Researcher: How does a small protein grip a site made mostly of β-strands, where backbone groups need hydrogen-bond partners and greasy side chains lie among charged ones? The target is an LpdD-like chaperone-like domain-containing protein from Candidatus Scatomorpha.

Target sequence: MARVTLFRREVLGFPITAAVTRAGDDLLVQVAGGCREHIGSVSTARFENGELKIDSLLLPHHRDDVVGDKFAKALAERSRATVTVVCGIHFDSPGRDGIREIVECTDSLLEDILSSDVISDK

The starting minibinder has a strand and two helices: NEVIEVEVDDEEFQRHLEKAREAQRSLAEIFGSLSREEKLEILRGIIEFARFVRGLVRREEERRRRQ

The two are predicted to dock like this:
């Protein structure tokens, strides 16, 4: 039996969703949204010898690694586990103000996850 | 802001999840020594899992709109 916990916010008329799944002690997270779905990056954060290490692979479209890395780092730091984030967020020509709103939305979404029961286990 | 928990006892979901777990462990062990092509092959399990989860999310959103 597995559980997927869904977190959702809206920005610029479209949803952004984070789906969090526990993989044993570790986490698999998908952040997806905007007007078109794709996979833009995969980020993984883990502790090696007490230090948080992060690696990412950016697919050749967008800067999804900025959001993916942010989620992976924050969630691994809180959970002390390996966190892998698949990120794909796409908006057509959001402009400077639109980009700011998207970033604020993803920050709020991350805070929703960080404050939830899915992460609060030790 | 909306939080929904979806329990999944589908065998197909469990197979995808297990493959993603294996990919995650392998990636963490050897990431720095791999070429881009090798990274993509290991990540295939994680990417496929992500697509499967996206299907679940879309079905859950449709179900909620009907209520």
């Amino acid at each position: 039996m597995a559980r997927v916990t869904l977190f959702r916010r809206e920005v610029l008329g479209f949803p952004i969703t984070a789906a969090v799944t526990r993989a044993g002690d570790d986490l698999l997270v998908q952040v997806a949204g905007g007007c078109r779905e794709h996979i833009g990056s995969v980020s993984t954060a883990r502790f090696e010898n007490g230090e948080l290490k992060i690696d990412s692979l950016l697919l050749p479209h967008h800067r999804d690694d900025v959001v993916g890395d942010k989620f992976a780092k924050a969630l691994a730091e809180r959970s002390r586990a390996t966190v892998t984030v698949v990120c794909g967020i796409h908006f057509d020509s959001p402009g400077r103000d639109g980009i700011r709103e998207i970033v604020e939305c993803t920050d709020s979404l991350l805070e929703d996850i960080l404050s939830s029961d899915v992460i609060s286990d030790k | 802001n909306e939080v929904i928990e979806v329990e999944v006892d589908d065998e197909e979901f469990q197979r995808h999840l297990e493959k993603a777990r294996e990919a995650q462990r392998s990636l963490a062990e050897i990431f720095g020594s791999l070429s881009r092509e090798e990274k993509l092959e290991i990540l295939r399990g994680i990417i496929e899992f992500a697509r499967f989860v996206r299907g679940l999310v879309r079905r859950e959103e449709e179900r909620r709109r009907r209520q």

Modeller: All the structures and binding changes here are computed predictions, not observations. Each trial alters the binder and is compared with the baseline, the best design so far.

Researcher: What does L17D do? This first-helix leucine rests against the target's T21.

Modeller: It is predicted to weaken binding, and no reliable pose emerges. A short, charged side chain probably cannot supply leucine's nonpolar contact.

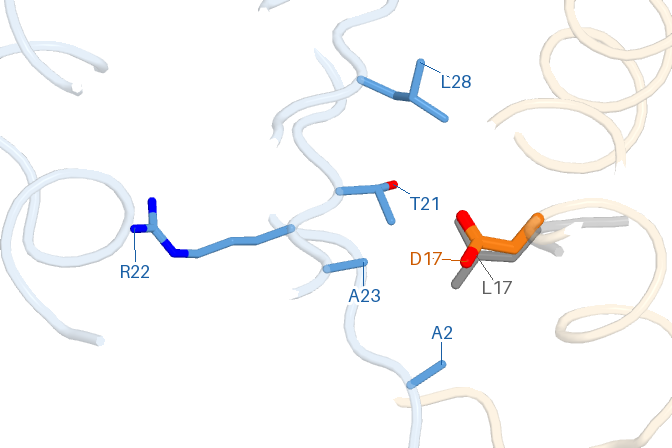
L17D near target T21 and A23, with the old side chain gray, the new one orange and target residues blue. Throughout, dashed lines are the polar contacts of just the one model drawn; the discussion ignores those that don't recur across predictions.

Researcher: And V6I/L17K? On the binder's strand, V6 pairs its backbone with target V4 and touches target L6.

Modeller: Predicted binding is about the same, so the baseline stays. I6 keeps the pairing but loses the leucine contact. K17 still reaches target T21, perhaps because lysine, unlike aspartate, has a long hydrocarbon stem.

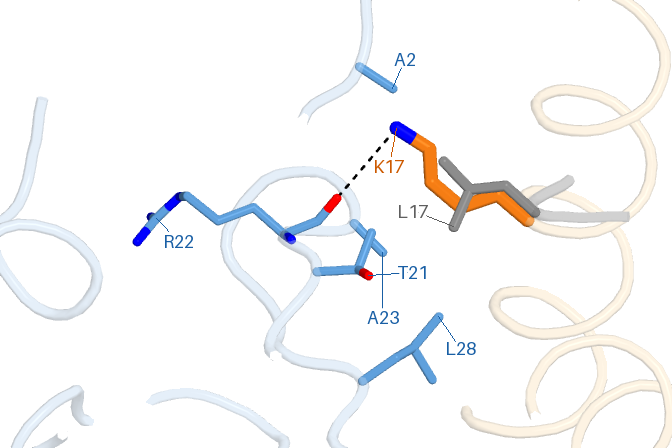
L17K beside target T21 and A23.

Researcher: What about R54H/E60F, in the second helix? R54 lies against target Q30 and A32 and salt-bridges target E37; E60 touches target L6.

Modeller: The pair leaves predicted binding essentially unchanged and is not kept. H54 hydrogen-bonds to target E37, possibly compensating for the salt bridge, while F60 meets the same leucine.

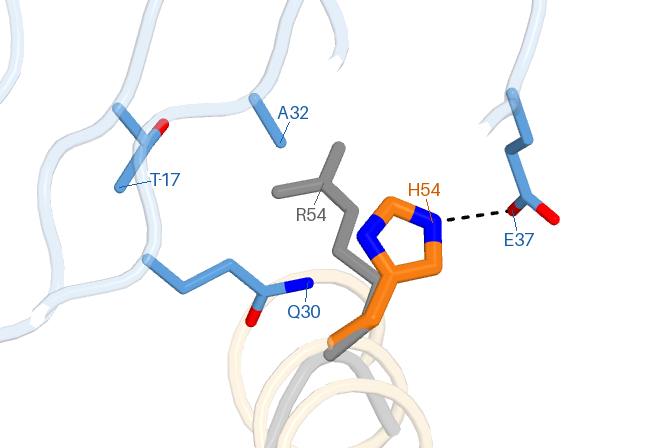
R54H among target Q30, A32 and E37.

Researcher: In E5P/E7D, both strand glutamates salt-bridge target R3, and E5 also touches target T5. What happens?

Modeller: No real change in binding is predicted, and the baseline stands. P5 touches the arginine while D7 keeps its salt bridge, so one acid may suffice there.

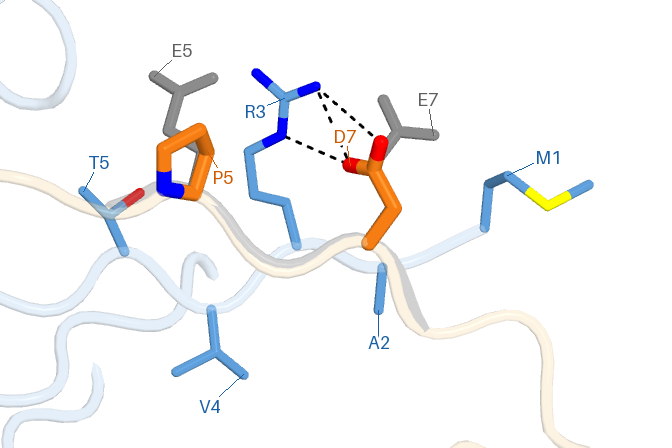
E5P/E7D opposite target R3 and T5.

Researcher: How does N1D/V57S fare? N1 contacts target R9, and second-helix V57 contacts target L6.

Modeller: Binding is predicted to hold level, so neither is adopted. D1 finds no lasting partner and S57 still touches the leucine, suggesting that neither original side chain is essential.

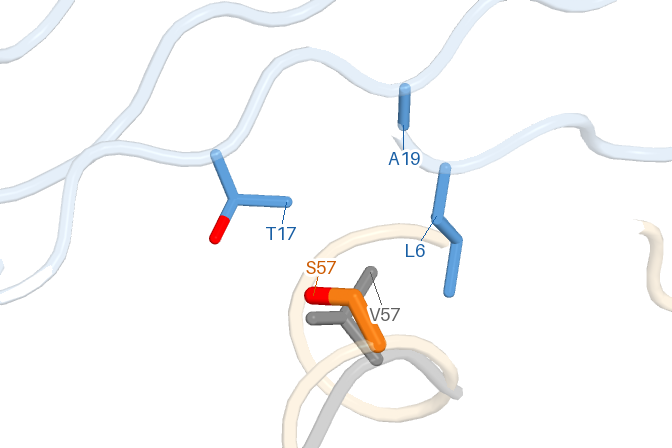
V57S near target L6, T17 and A19.

Researcher: What of F13V/R21Y, in the first helix? F13 covers target A2 and V4, and R21 leans on target A23.

Modeller: Together they are predicted to weaken binding, leaving the binder's placement uncertain. Valine may leave a gap or tyrosine may fit poorly; the trial cannot separate them.

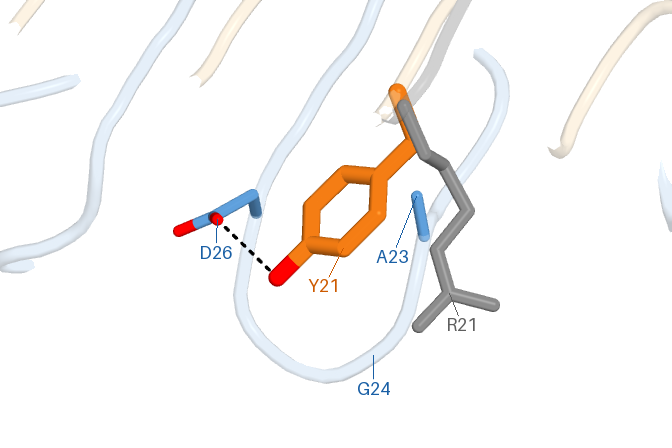
R21Y near target A23, G24 and D26.

Researcher: And A20K/F31Y, in the same helix? A20 grazes target L28, while F31 sits against target D55 and S56.

Modeller: The prediction is weaker binding, with no dependable pose. Both add bulk and polarity that might be hard to accommodate, but no contacts are available to explain it.

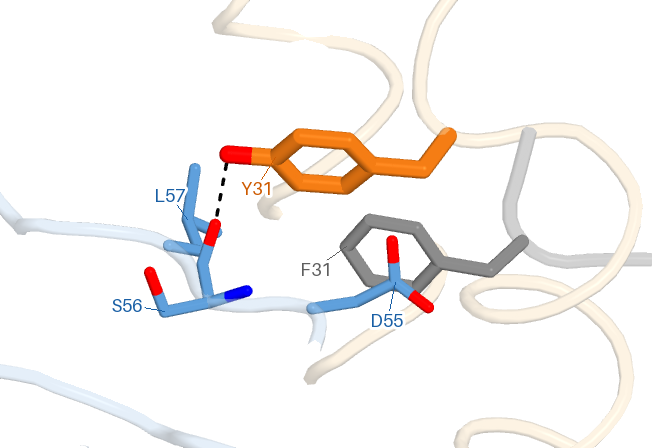
F31Y beside target D55, S56 and L57.

Researcher: What about Q24L? This first-helix glutamine touches the target's L28, T82 and T84, hydrogen-bonding to that T84 and to the target's L27 backbone.

Modeller: Leucine is predicted to weaken binding. It retains contact with target L28 and T84, but apparently gains nothing to repay the lost hydrogen bonds.

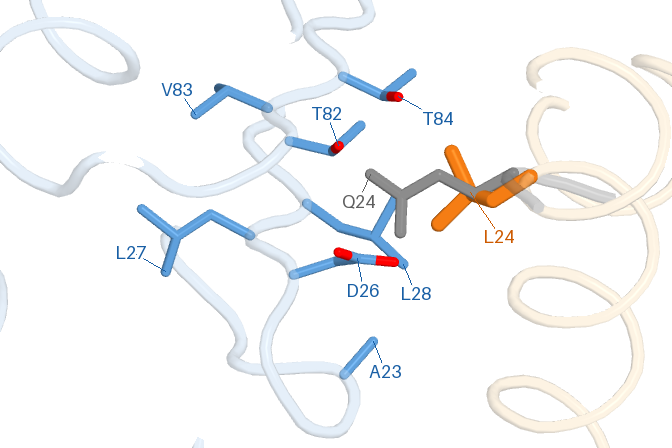
Q24L among target L27, L28, T82 and T84.

Researcher: How about E7D/R21H? E7 salt-bridges target R3, and R21 touches target A23.

Modeller: This pair is predicted to strengthen binding and becomes the baseline. D7 keeps the bridge and adds target M1. H21 hydrogen-bonds to target D26 and the backbone of target A23. Histidine seems the likelier contributor, since E7D was part of a neutral pair, though neither is isolated.

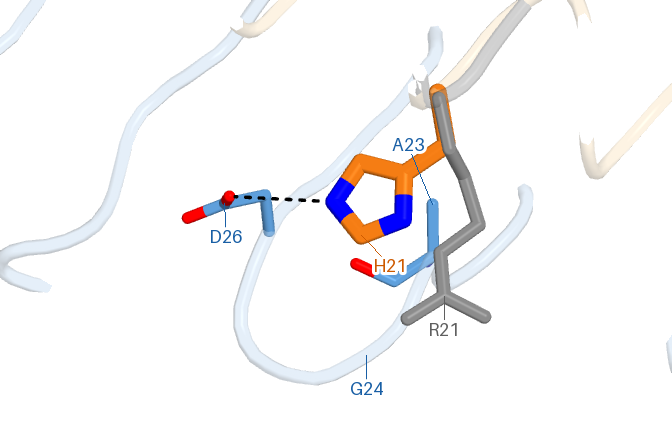
R21H beside target A23 and D26.

Researcher: What does R36Y/L43V do in the second helix? Both residues touch target L57; R36 also hydrogen-bonds to the target's L58 backbone, and L43 reaches target V42.

Modeller: Stronger binding is predicted, and both are carried forward. Y36 preserves arginine's contacts and adds target P60, while V43 keeps only target L57. An aromatic ring against proline is a plausible gain, though the credit belongs to the pair.

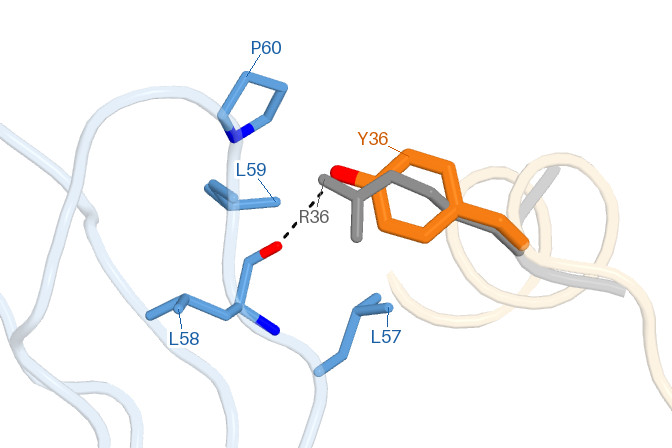
R36Y beside target L57, L58 and P60.

Researcher: And F13W/R64K? F13 covers target A2 and V4; R64, near the binder's end, touches the like-charged target R8.

Modeller: These are predicted to weaken binding and are dropped. W13 trades target V4 for target T21, K64 has no stable contact, and the binder's strand slips two residues along its partner. The larger ring may disturb that alignment.

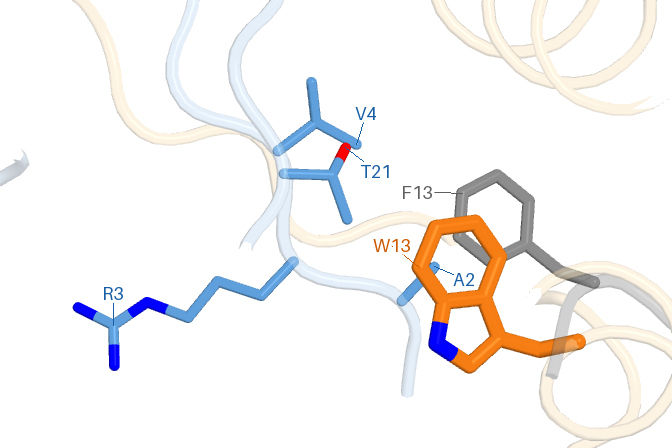
F13W near target A2, V4 and T21.

Researcher: What about E2D/I46A? E2 pairs its backbone with target R8, and second-helix I46 rests on target T84.

Modeller: Binding is predicted to weaken. D2 loses the pairing, and A46 merely brushes target V86. Either a frayed strand end or a gap under the helix could be responsible.

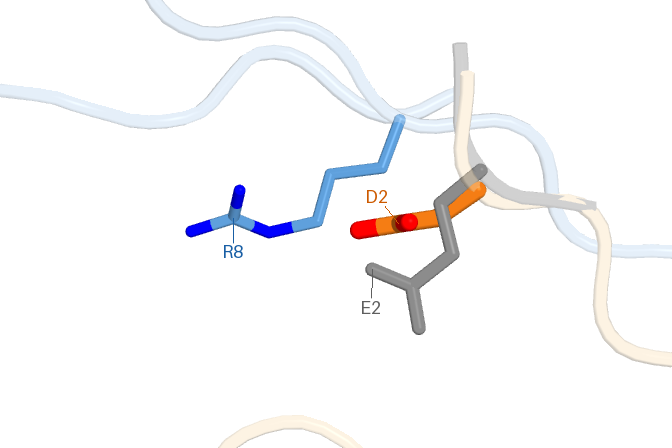
E2D beside target R8.

Researcher: In I4L/F49N, I4 pairs its backbone with target L6, and second-helix F49 covers target T21 and L28. What follows?

Modeller: The combination is predicted to weaken binding. L4 keeps the pairing and adds side-chain contact, but N49 scarcely reaches target L28. Losing the ring's nonpolar surface is the likelier cost.

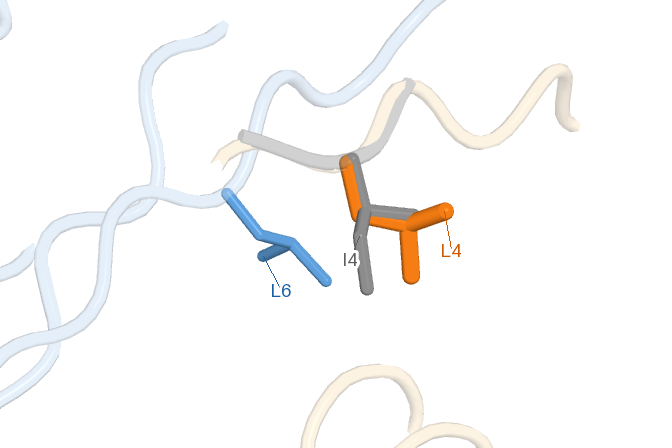
I4L beside target L6.

Researcher: And V8L/K39L? V8 pairs its backbone with target A2, and second-helix K39 lies along target L57.

Modeller: They are predicted to weaken binding sharply. L39 keeps its contact, but L8 touches target M1 instead of pairing, and binder D7 loses its bridge to target R3. Valine's stronger preference for strands may matter here.

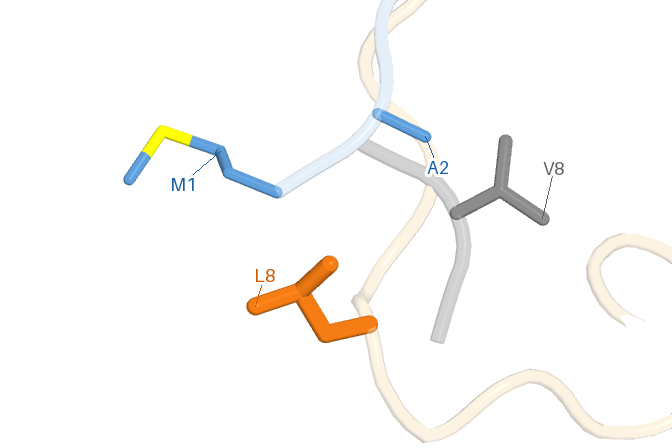
V8L near target M1 and A2, with the old binder laid onto the new pose.

Researcher: What about Q24M/A28V? Q24 has its hydrogen bonds to target L27 and T84, and first-helix A28 touches target R46, hydrogen-bonding through its own backbone.

Modeller: The two are predicted to strengthen binding, giving a new baseline. M24 spreads across target D26, L28, T82, V83 and T84, while V28 adds target T44. Flexible, unbranched methionine may fit broadly enough to offset the lost hydrogen bonds, as leucine apparently could not.

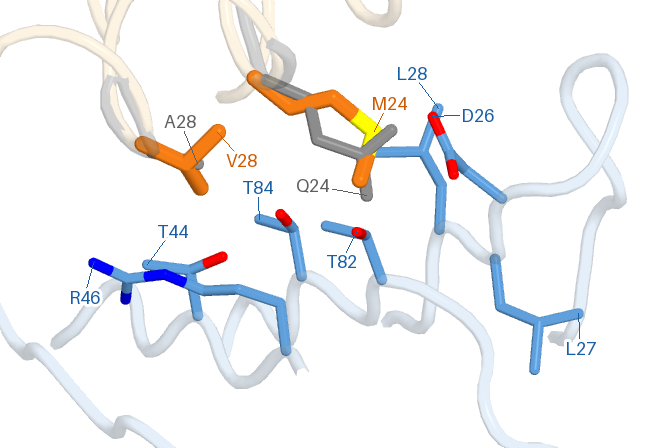
Q24M/A28V against target L28, T44, R46, T82 and T84.

Researcher: How does H21F/L40V fare? H21 hydrogen-bonds to target A23 and D26; second-helix L40 touches target L57.

Modeller: Weaker binding is predicted, so the baseline stays. F21 spans target T21 to A23 and D26 to L28 but loses those bonds, and V40 hardly reaches the target. Wider contact may not make up for polar complementarity, although the shorter valine could also be the cause.

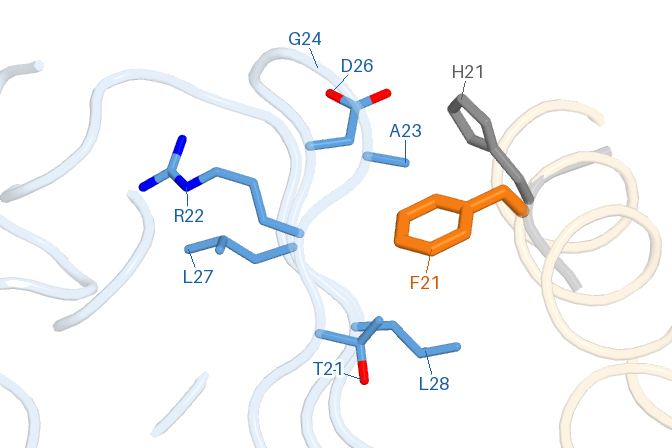
H21F near target T21, A23, D26 and L28.

Researcher: And M24Q/L56M? M24 has its broad patch around target T82 to T84, and second-helix L56 touches target V4.

Modeller: This is predicted to weaken binding. Q24 regains its hydrogen bonds and M56 keeps the valine contact, but binder R25 loses a salt bridge to target D26 and binder V28 leaves target T44. That supports a role for M24, without isolating it.

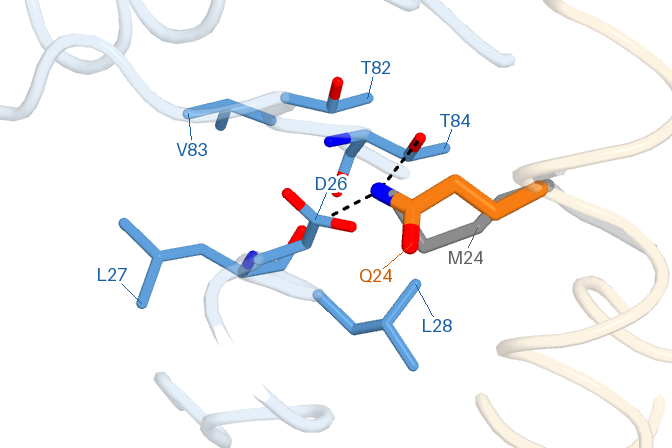
M24Q among target D26, L27, T82 and T84.

Researcher: What does F13V/R54E do? F13 covers target A2 and V4, while R54 salt-bridges target E37 and hydrogen-bonds to the target's H38 backbone.

Modeller: The predicted weakening of binding is severe. V13 only skims target A2. E54 hydrogen-bonds to target Q30 but brings negative charge close to target E37. Lost packing and repulsion probably both contribute.

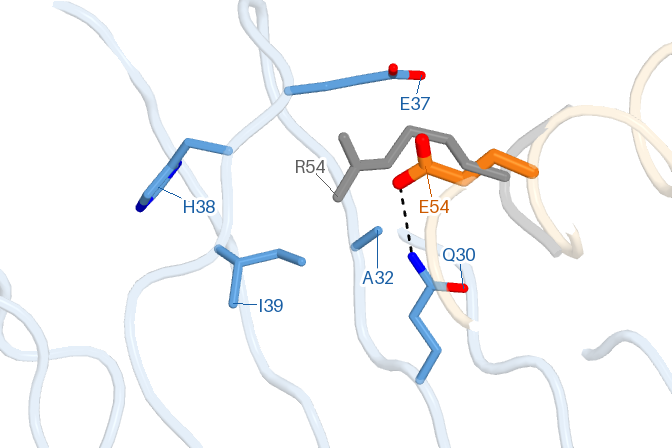
R54E near target Q30, E37 and H38.

Researcher: And R58L? This second-helix arginine also touches and salt-bridges target E37.

Modeller: It is predicted to strengthen binding and is kept. L58 makes only glancing contact with that glutamate, so the contacts do not explain the gain. Binder R54 still supplies a salt bridge, perhaps making another arginine unnecessary.

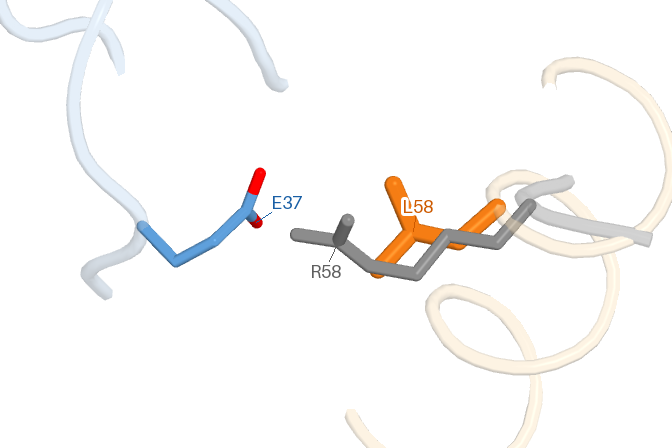
R58L beside target E37.

Researcher: Which design is best overall?

Modeller: The one carrying E7D/R21H/Q24M/A28V/R36Y/L43V/R58L. It has a confidently modelled interface and is predicted to bind far more strongly than the start.

Final sequence: NEVIEVDVDDEEFQRHLEKAHEAMRSLVEIFGSLSYEEKLEIVRGIIEFARFVRGLVLREEERRRRQ

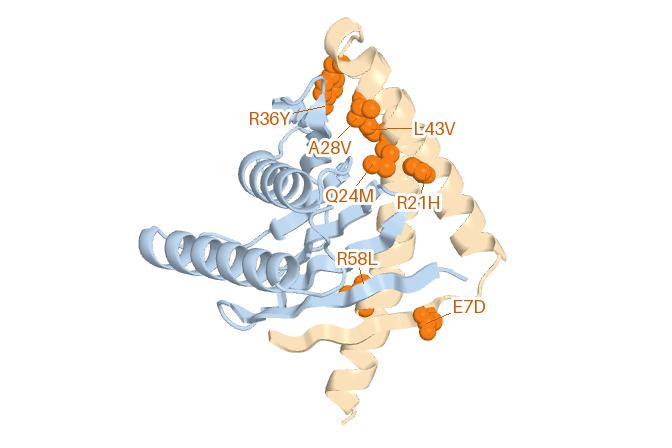
The whole final complex, with the target pale blue, the binder pale orange and side chains differing from the start as orange spheres.

Researcher: So what does this target want from a binder?

Modeller: The predictions favor a strand held in register, with binder I4, V6 and V8 pairing with target L6, V4 and A2, and an acid at binder position 7 facing target R3.

On the binder's first helix, they favor phenylalanine at 13, a hydrocarbon stretch at 17, hydrogen-bonding histidine at 21, and methionine at 24 together with valine at 28. On the second, they favor tyrosine at 36 with valine at 43 near target L57, substantial nonpolar side chains at 46 and 49, a hydrogen-bond donor at 54 facing target E37, and leucine over arginine at 58. Many of these preferences come from paired replacements, so individual roles remain tentative.

They argue against acids at binder positions 17 and 54, resizing the ring at 13, larger rings at 21, leucine at 24, shrinking the nonpolar contacts at 46 and 49, and anything that loosens the strand pairing.